Interviewer: An aspartate on one of the target's helices faces two arginines of the binder, right beside a largely nonpolar patch. The target is a bacterial PIG-L family deacetylase, and the binder is a 92-residue helical minibinder.

Target: MFDLASSLGPSEPLHLVCLGAHADDIEIGAGGTVLRLLAERPLTHVVWAVLTGGEDRQREARESADALLAGAASVRIETPGFRDGHLPWQGSELKDWAREAFNDVRPHLVLSTGRDDCHQDHRQTADLAWQTFRGATIAEVEIPKWDGDSVRPNAFVRLDDATVEDKLAHLQTHFASQRAKGWYDPDTFRATLRLRGIEAGCRWAEAFTCRKLTW

Starting binder: VSEEAIEDAVEKVALMARNALRILPRRIEVLREVMGASDEEVVEYAREYIERVMGRMRAAARKALRDASGDDDDDLDDDVEEVLRRVARALS

This is the structural model for those sequences.
């Protein structure tokens, strides 16, 4: 059985890392899962990192994380500002930054972009997560967009109607700069959740790829 | 600070507050039913949770207003309280 916070009792603190390449990556792929984890685990400590983006995108990322994670026991937000679209060519600097930023971070669960994602920044971010957090469960989010990803998820988190509406409202409010993009639309996000719900035997689900399980 | 900046901050902080309020009943349910917490433990948890959330809301309001105006943090106190008052009305 898949367990996002494997081996933890309900009273034990959860240490969560959320690692996105761009502002909105984790909210789109796992916003409902984050809300559900926060609701179900009274002590959740979050390190939230968005690797790329200029000043405006960094602000959006920090404001979004602040709002989404309001119920967390602790939050640390990292926005190092690497160049969008160019993460693979910044790998040395990224690795050096991650070593310092995460040297004291030992998460139980990492939510990251995926290793099979068509976007090169998402793949580099996933590789970073695997290199950095060797003792963690890593769940790779899916991000529906125009580039035709062929990911076949293998793990599902069921969401109720209220959590879906909270996720959709969050995306609309905090990423206004993305509304002009045709794929960035509540209908897109709702449809993805609905389709993954069918696969999960429920109305709504977020889906993940988990490549390593221990029990 | 402009009315537009205040309205924008209200929208963002209200969503933060709504998310936090929606979480709390589920956490209380877990505390009681799964973890066996006493009524006293639940009340203390809820009080600490609300205090933490209120502090985060205040900080988020201040940050949003500072980013929109460039004003010194100390000069924003009245506007921060106005944001929080509007958020409270929006949630009632």
């Amino acid at each position: 059985m898949f367990d996002l916070a494997s081996s933890l009792g309900p009273s034990e603190p959860l240490h969560l890392v959320c690692l996105g390449a761009h502002a909105d990556d984790i909210e789109i792929g796992a916003g409902g899962t984050v809300l559900r984890l926060l609701a179900e685990r009274p002590l959740t400590h979050v390190v939230w990192a968005v690797l790329t983006g200029g000043e405006d995108r960094q602000r959006e990322a920090r404001e979004s994380a602040d709002a989404l994670l309001a119920g967390a026991a602790s939050v640390r937000i990292e926005t190092p500002g690497f160049r969008d679209g160019h993460l693979p060519w910044q790998g040395s600097e990224l690795k050096d930054w991650a070593r310092e930023a995460f040297n004291d971070v030992r998460p139980h669960l990492v939510l990251s972009t995926g290793r099979d994602d068509c976007h090169q920044d998402h793949r580099q971010t996933a590789d970073l997560a695997w290199q950095t957090f060797r003792g963690a469960t890593i769940a790779e989010v899916e991000i529906p967009k125009w580039d035709g990803d062929s990911v076949r998820p293998n793990a599902f988190v069921r969401l109720d109607d209220a959590t879906v509406e909270d996720k959709l409202a969050h995306l609309q409010t905090h990423f206004a700069s993305q509304r002009a993009k045709g794929w960035y639309d509540p209908d897109t996000f709702r449809a993805t959740l609905r389709l993954r719900g069918i696969e999960a035997g429920c109305r709504w689900a977020e889906a993940f790829t988990c490549r390593k399980l221990t029990w | 600070v402009s009315e537009e900046a205040i309205e924008d901050a209200v929208e963002k902080v209200a969503l933060m507050a709504r998310n936090a309020l929606r979480i709390l009943p589920r956490r209380i349910e877990v505390l009681r039913e799964v973890m066996g917490a006493s009524d006293e433990e639940v009340v203390e948890y809820a009080r600490e949770y609300i205090e933490r959330v209120m502090g985060r809301m205040r900080a988020a309001a201040r940050k949003a207003l500072r980013d929109a105006s460039g004003d010194d943090d100390d000069d924003l106190d009245d506007d921060v309280e106005e944001v929080l008052r509007r958020v409270a009305r929006a949630l009632s």

Designer: That aspartate is the target's D166. Every structure and effect here is a computational prediction, unconfirmed by experiment.

Interviewer: What does K63L do in the binder's second helix?

Designer: It is predicted to bind about as well as the start. The lysine sits near the target's like-charged R62, while leucine rests against the target's E63. Removing that possible repulsion brings no clear benefit, so lysine stays.

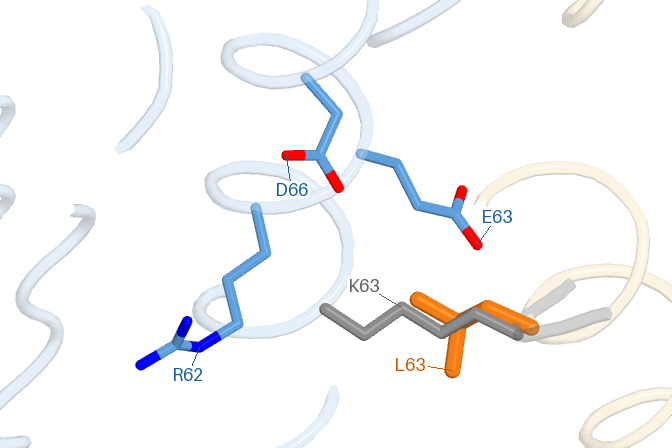
K63L beside the target's R62, E63 and D66, with the old side chain gray, the new one orange and target residues blue. Here and below, any dashes link polar atoms that lie close in one sampled model; the description keeps to bonds found in a majority of the models.

Interviewer: And I23L, in the first helix?

Designer: No real change is expected. Both isomers lie against the target's L38 and A39, which seem to accept either shape. Isoleucine remains.

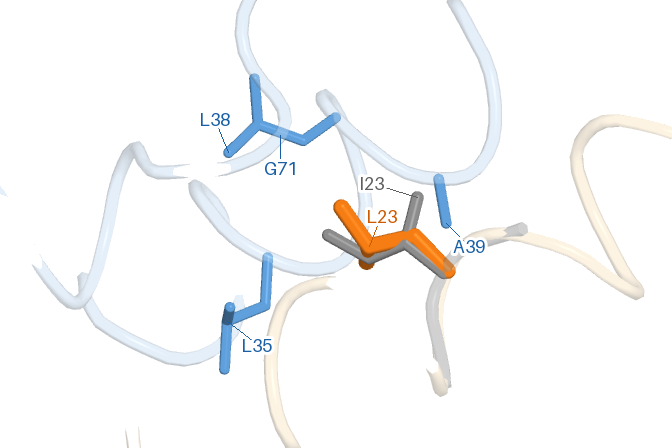
I23L with the target's L35, L38, A39 and G71.

Interviewer: How about N19K?

Designer: It is predicted to destabilize the complex. Asparagine touches the target's L35; lysine keeps that contact, reaches D166 and hydrogen-bonds to H170. However, the binder's E11, M16 and R22 lose some packing, and a charge may be costly in such a nonpolar spot.

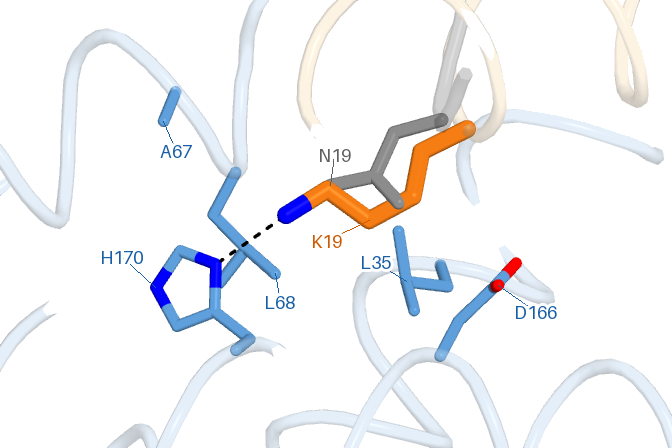
N19K with the target's L35, A67, L68, D166 and H170.

Interviewer: What happens with K12Q?

Designer: This variant is predicted to bind far worse. Lysine forms a salt bridge with the target's E63 and leans on H174. With glutamine, the binder cannot be placed reliably, so the new contacts are unknown. Losing the charge pair is a plausible cause.

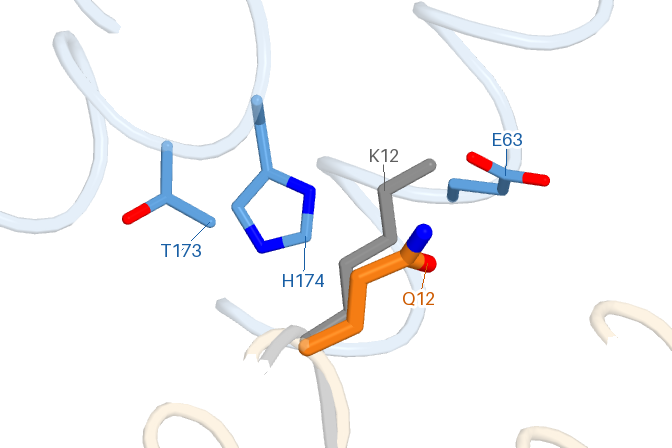
K12Q with the target's E63, T173 and H174.

Interviewer: What about N19Y?

Designer: It is predicted to stabilize the complex, and becomes the best design so far. Where asparagine meets only the target's L35, tyrosine also contacts A67, L68, D166 and H170, hydrogen-bonding to the histidine. Lysine makes a bond to H170 too, so the advantage probably comes from a neutral ring filling the space.

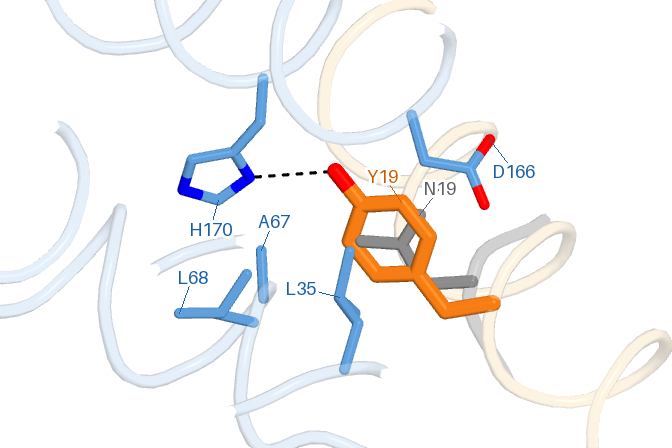
N19Y with the target's L35, A67, L68, D166 and H170.

Interviewer: With Y19 in place, what does R22E do?

Designer: Expect it to hurt. Arginine lies against the target's A162 and forms a salt bridge with D166. Glutamate loses both and puts a negative charge near the aspartate, likely turning attraction into repulsion.

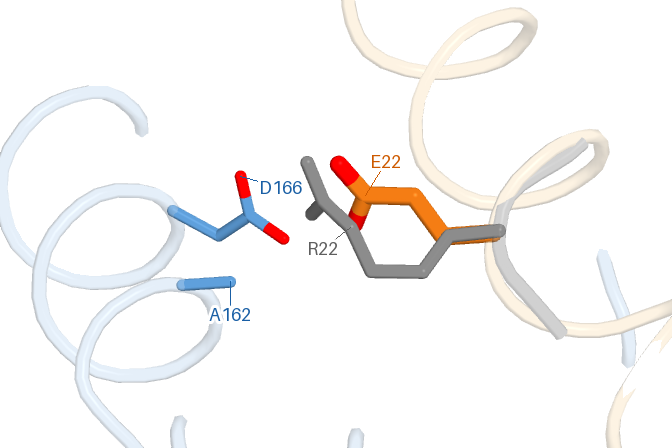
R22E with the target's A162 and D166.

Interviewer: And E11N?

Designer: The complex is predicted to be destabilized. Glutamate rests on the target's T173, which the shorter asparagine only grazes. Reach may be what matters, and small contact gains elsewhere do not compensate.

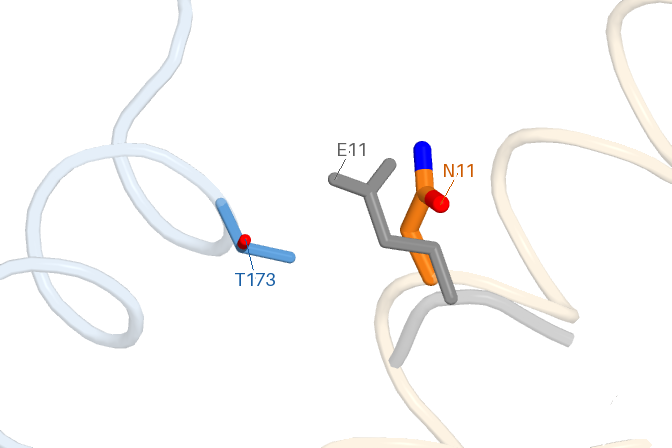
E11N with the target's T173.

Interviewer: How does I50N fare?

Designer: It is predicted to bind worse. Neither residue has a lasting contact with the target, so the interface does not explain this. A polar replacement might disturb the binder's own helix packing.

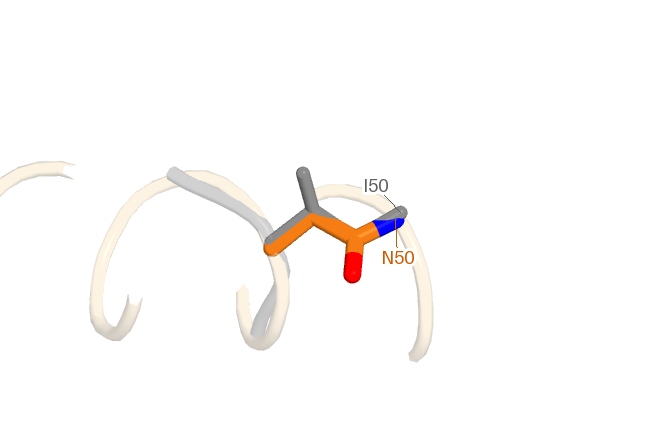
I50N, with no target residue near enough to draw.

Interviewer: What about L15A?

Designer: That mutation is expected to hurt badly. Leucine covers the target's A169 and T173, whereas alanine just brushes H174. The binder's R18 also loses its salt bridge to D166, and Y19 its contact with L68, suggesting that leucine helps seat this stretch of helix.

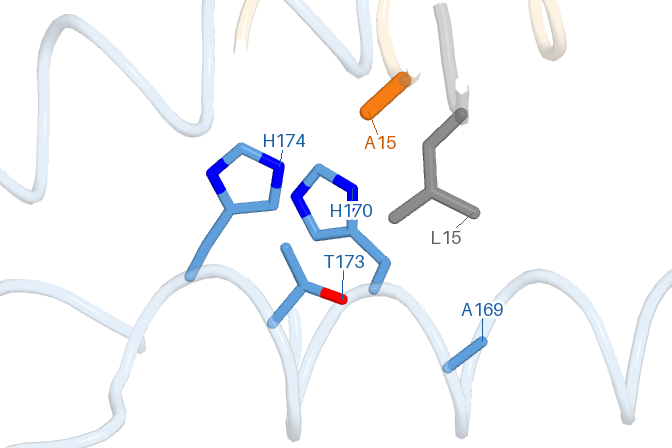
L15A with the target's A169, H170, T173 and H174.

Interviewer: What does V34I change?

Designer: Predicted binding is essentially level with the best design so far. Both side chains sit on P10, in a target loop, and the extra carbon seems to add little. Valine stays.

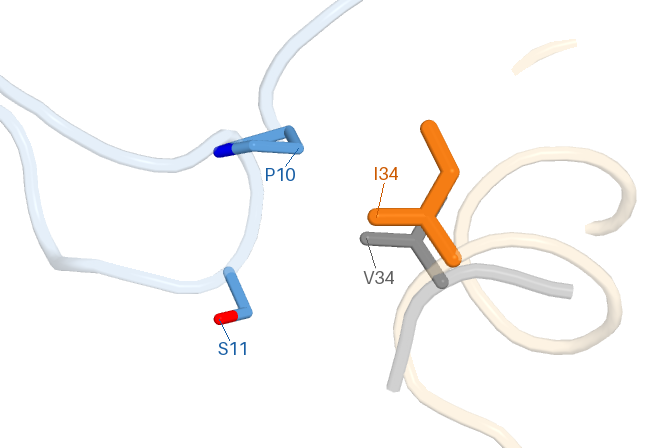
V34I with the target's P10 and S11.

Interviewer: And V34T?

Designer: It is predicted to destabilize the complex. Threonine still touches the target's P10, so no lost contact accounts for it. Since valine and isoleucine perform alike, the likely problem is a hydroxyl group against a nonpolar proline ring.

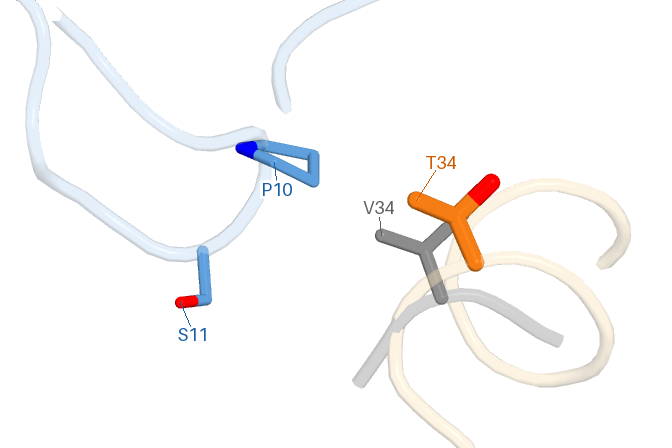
V34T with the target's P10 and S11.

Interviewer: What comes of R56Q?

Designer: It is expected neither to help nor to hurt. Arginine hydrogen-bonds to the target's backbone at A70 and A72; glutamine bonds at G71 instead, and both lie against A70. This loop apparently accepts either partner, and arginine is retained.

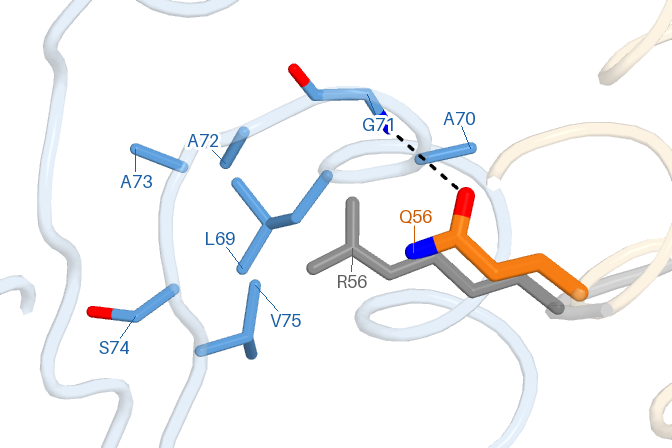
R56Q with the target's L69 through V75.

Interviewer: How about R18L?

Designer: Much worse binding is predicted. Arginine's salt bridge to the target's D166 disappears, and leucine finds no consistent contact. The binder's R22 now packs on D166, but apparently cannot cover for the loss.

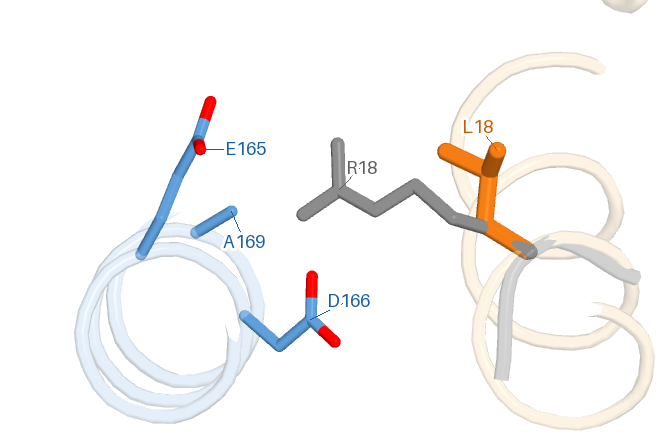
R18L with the target's E165, D166 and A169.

Interviewer: What does A64I do?

Designer: It is expected to help, making this the best design so far. Alanine scarcely reaches the target's E63, while isoleucine packs against it, plausibly along the glutamate's carbon chain. The binder's K63 also gains a salt bridge with the target's D66, but that appears with V34I without benefit, so added packing is the likelier explanation.

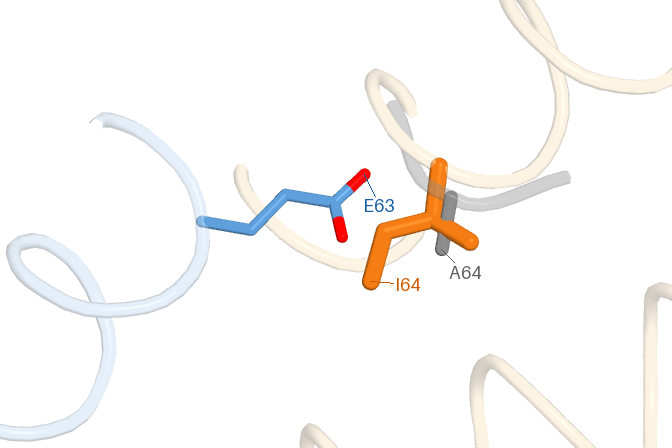
A64I with the target's E63.

Interviewer: With Y19 and I64, what about D67H?

Designer: The predicted stability hardly moves. The binder's aspartate touches the target's R59 but sits near the like-charged E63. Histidine hydrogen-bonds to R59 and removes that charge conflict, with no net gain, so aspartate stays.

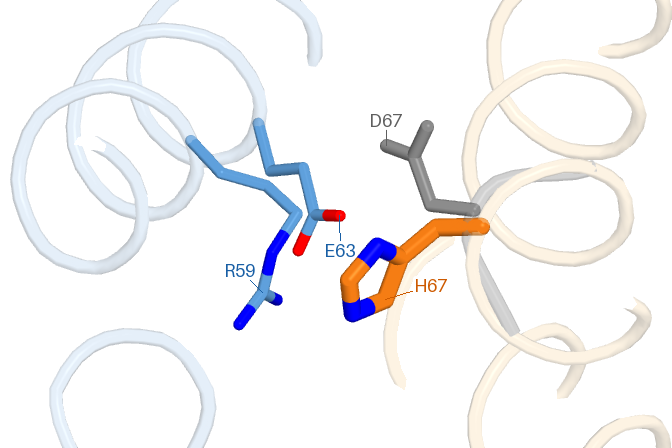
D67H with the target's R59 and E63.

Interviewer: And R27Q?

Designer: This variant is predicted to bind better and takes over as the best design so far. Glutamine gives up arginine's hydrogen bond to the target's G71 backbone, but keeps the one to L38 and the contact with P42. It adds packing on A39 and a bond between their backbones. The binder's V30 now meets the target's E40, and its L31 and M35 reach P42, as though the shorter side chain lets the helix settle closer.

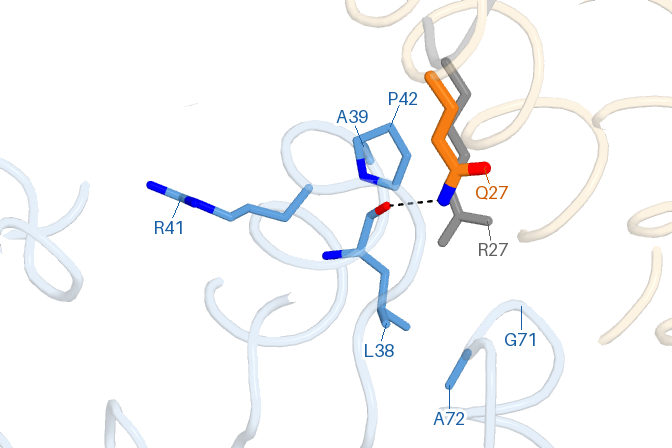
R27Q with the target's L38, A39, R41, P42, G71 and A72.

Interviewer: What happens with D67S?

Designer: It is expected to make little difference, and is not kept. Serine loses aspartate's salt bridge and hardly touches the target's R59, but also removes the negative charge near E63. Those effects may cancel, or this position may simply contribute little.

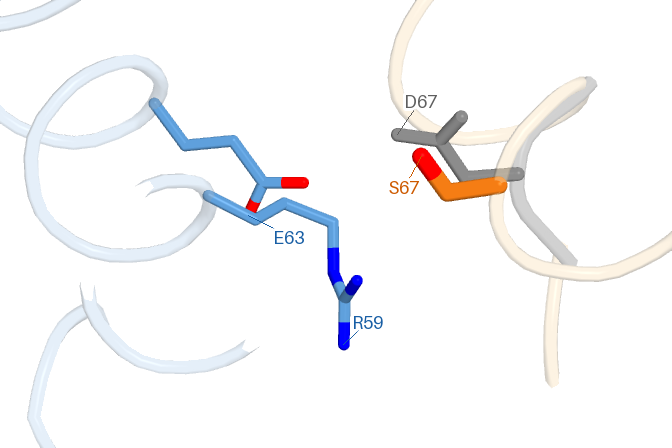
D67S with the target's R59 and E63.

Interviewer: Which design is best overall?

Designer: The one carrying N19Y+R27Q+A64I. It is predicted to bind far better than the start, with a confidently modelled interface.

Final binder: VSEEAIEDAVEKVALMARYALRILPRQIEVLREVMGASDEEVVEYAREYIERVMGRMRAAARKILRDASGDDDDDLDDDVEEVLRRVARALS

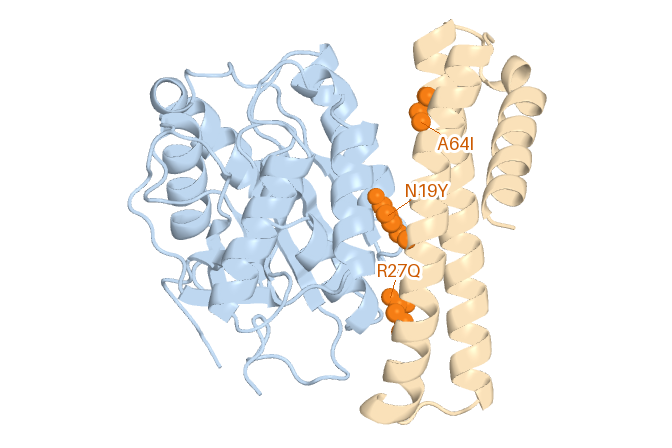
The final complex, with the target pale blue, the binder pale orange and side chains that differ from the start as orange spheres.

Interviewer: What does this target want from a binder?

Designer: The predictions favor an interface built mainly on the binder's first helix. They call for positive side chains at 12, facing the target's E63, and at 18 and 22, facing D166. Position 15 needs nonpolar bulk over the target's A169 and T173, while 19 does best with tyrosine among L35, A67, L68 and H170. Glutamate at 11 reaches the target's T173, glutamine at 27 suits L38, A39 and P42, and isoleucine at 64 adds packing against E63.

Binder positions 23, 56, 63 and 67 tolerate the replacements tried, and 34 accepts valine or isoleucine. The predictions argue against removing or reversing the positive charges at 12, 18 and 22, shortening 11 or 15, placing lysine at 19, or making 34 or 50 polar.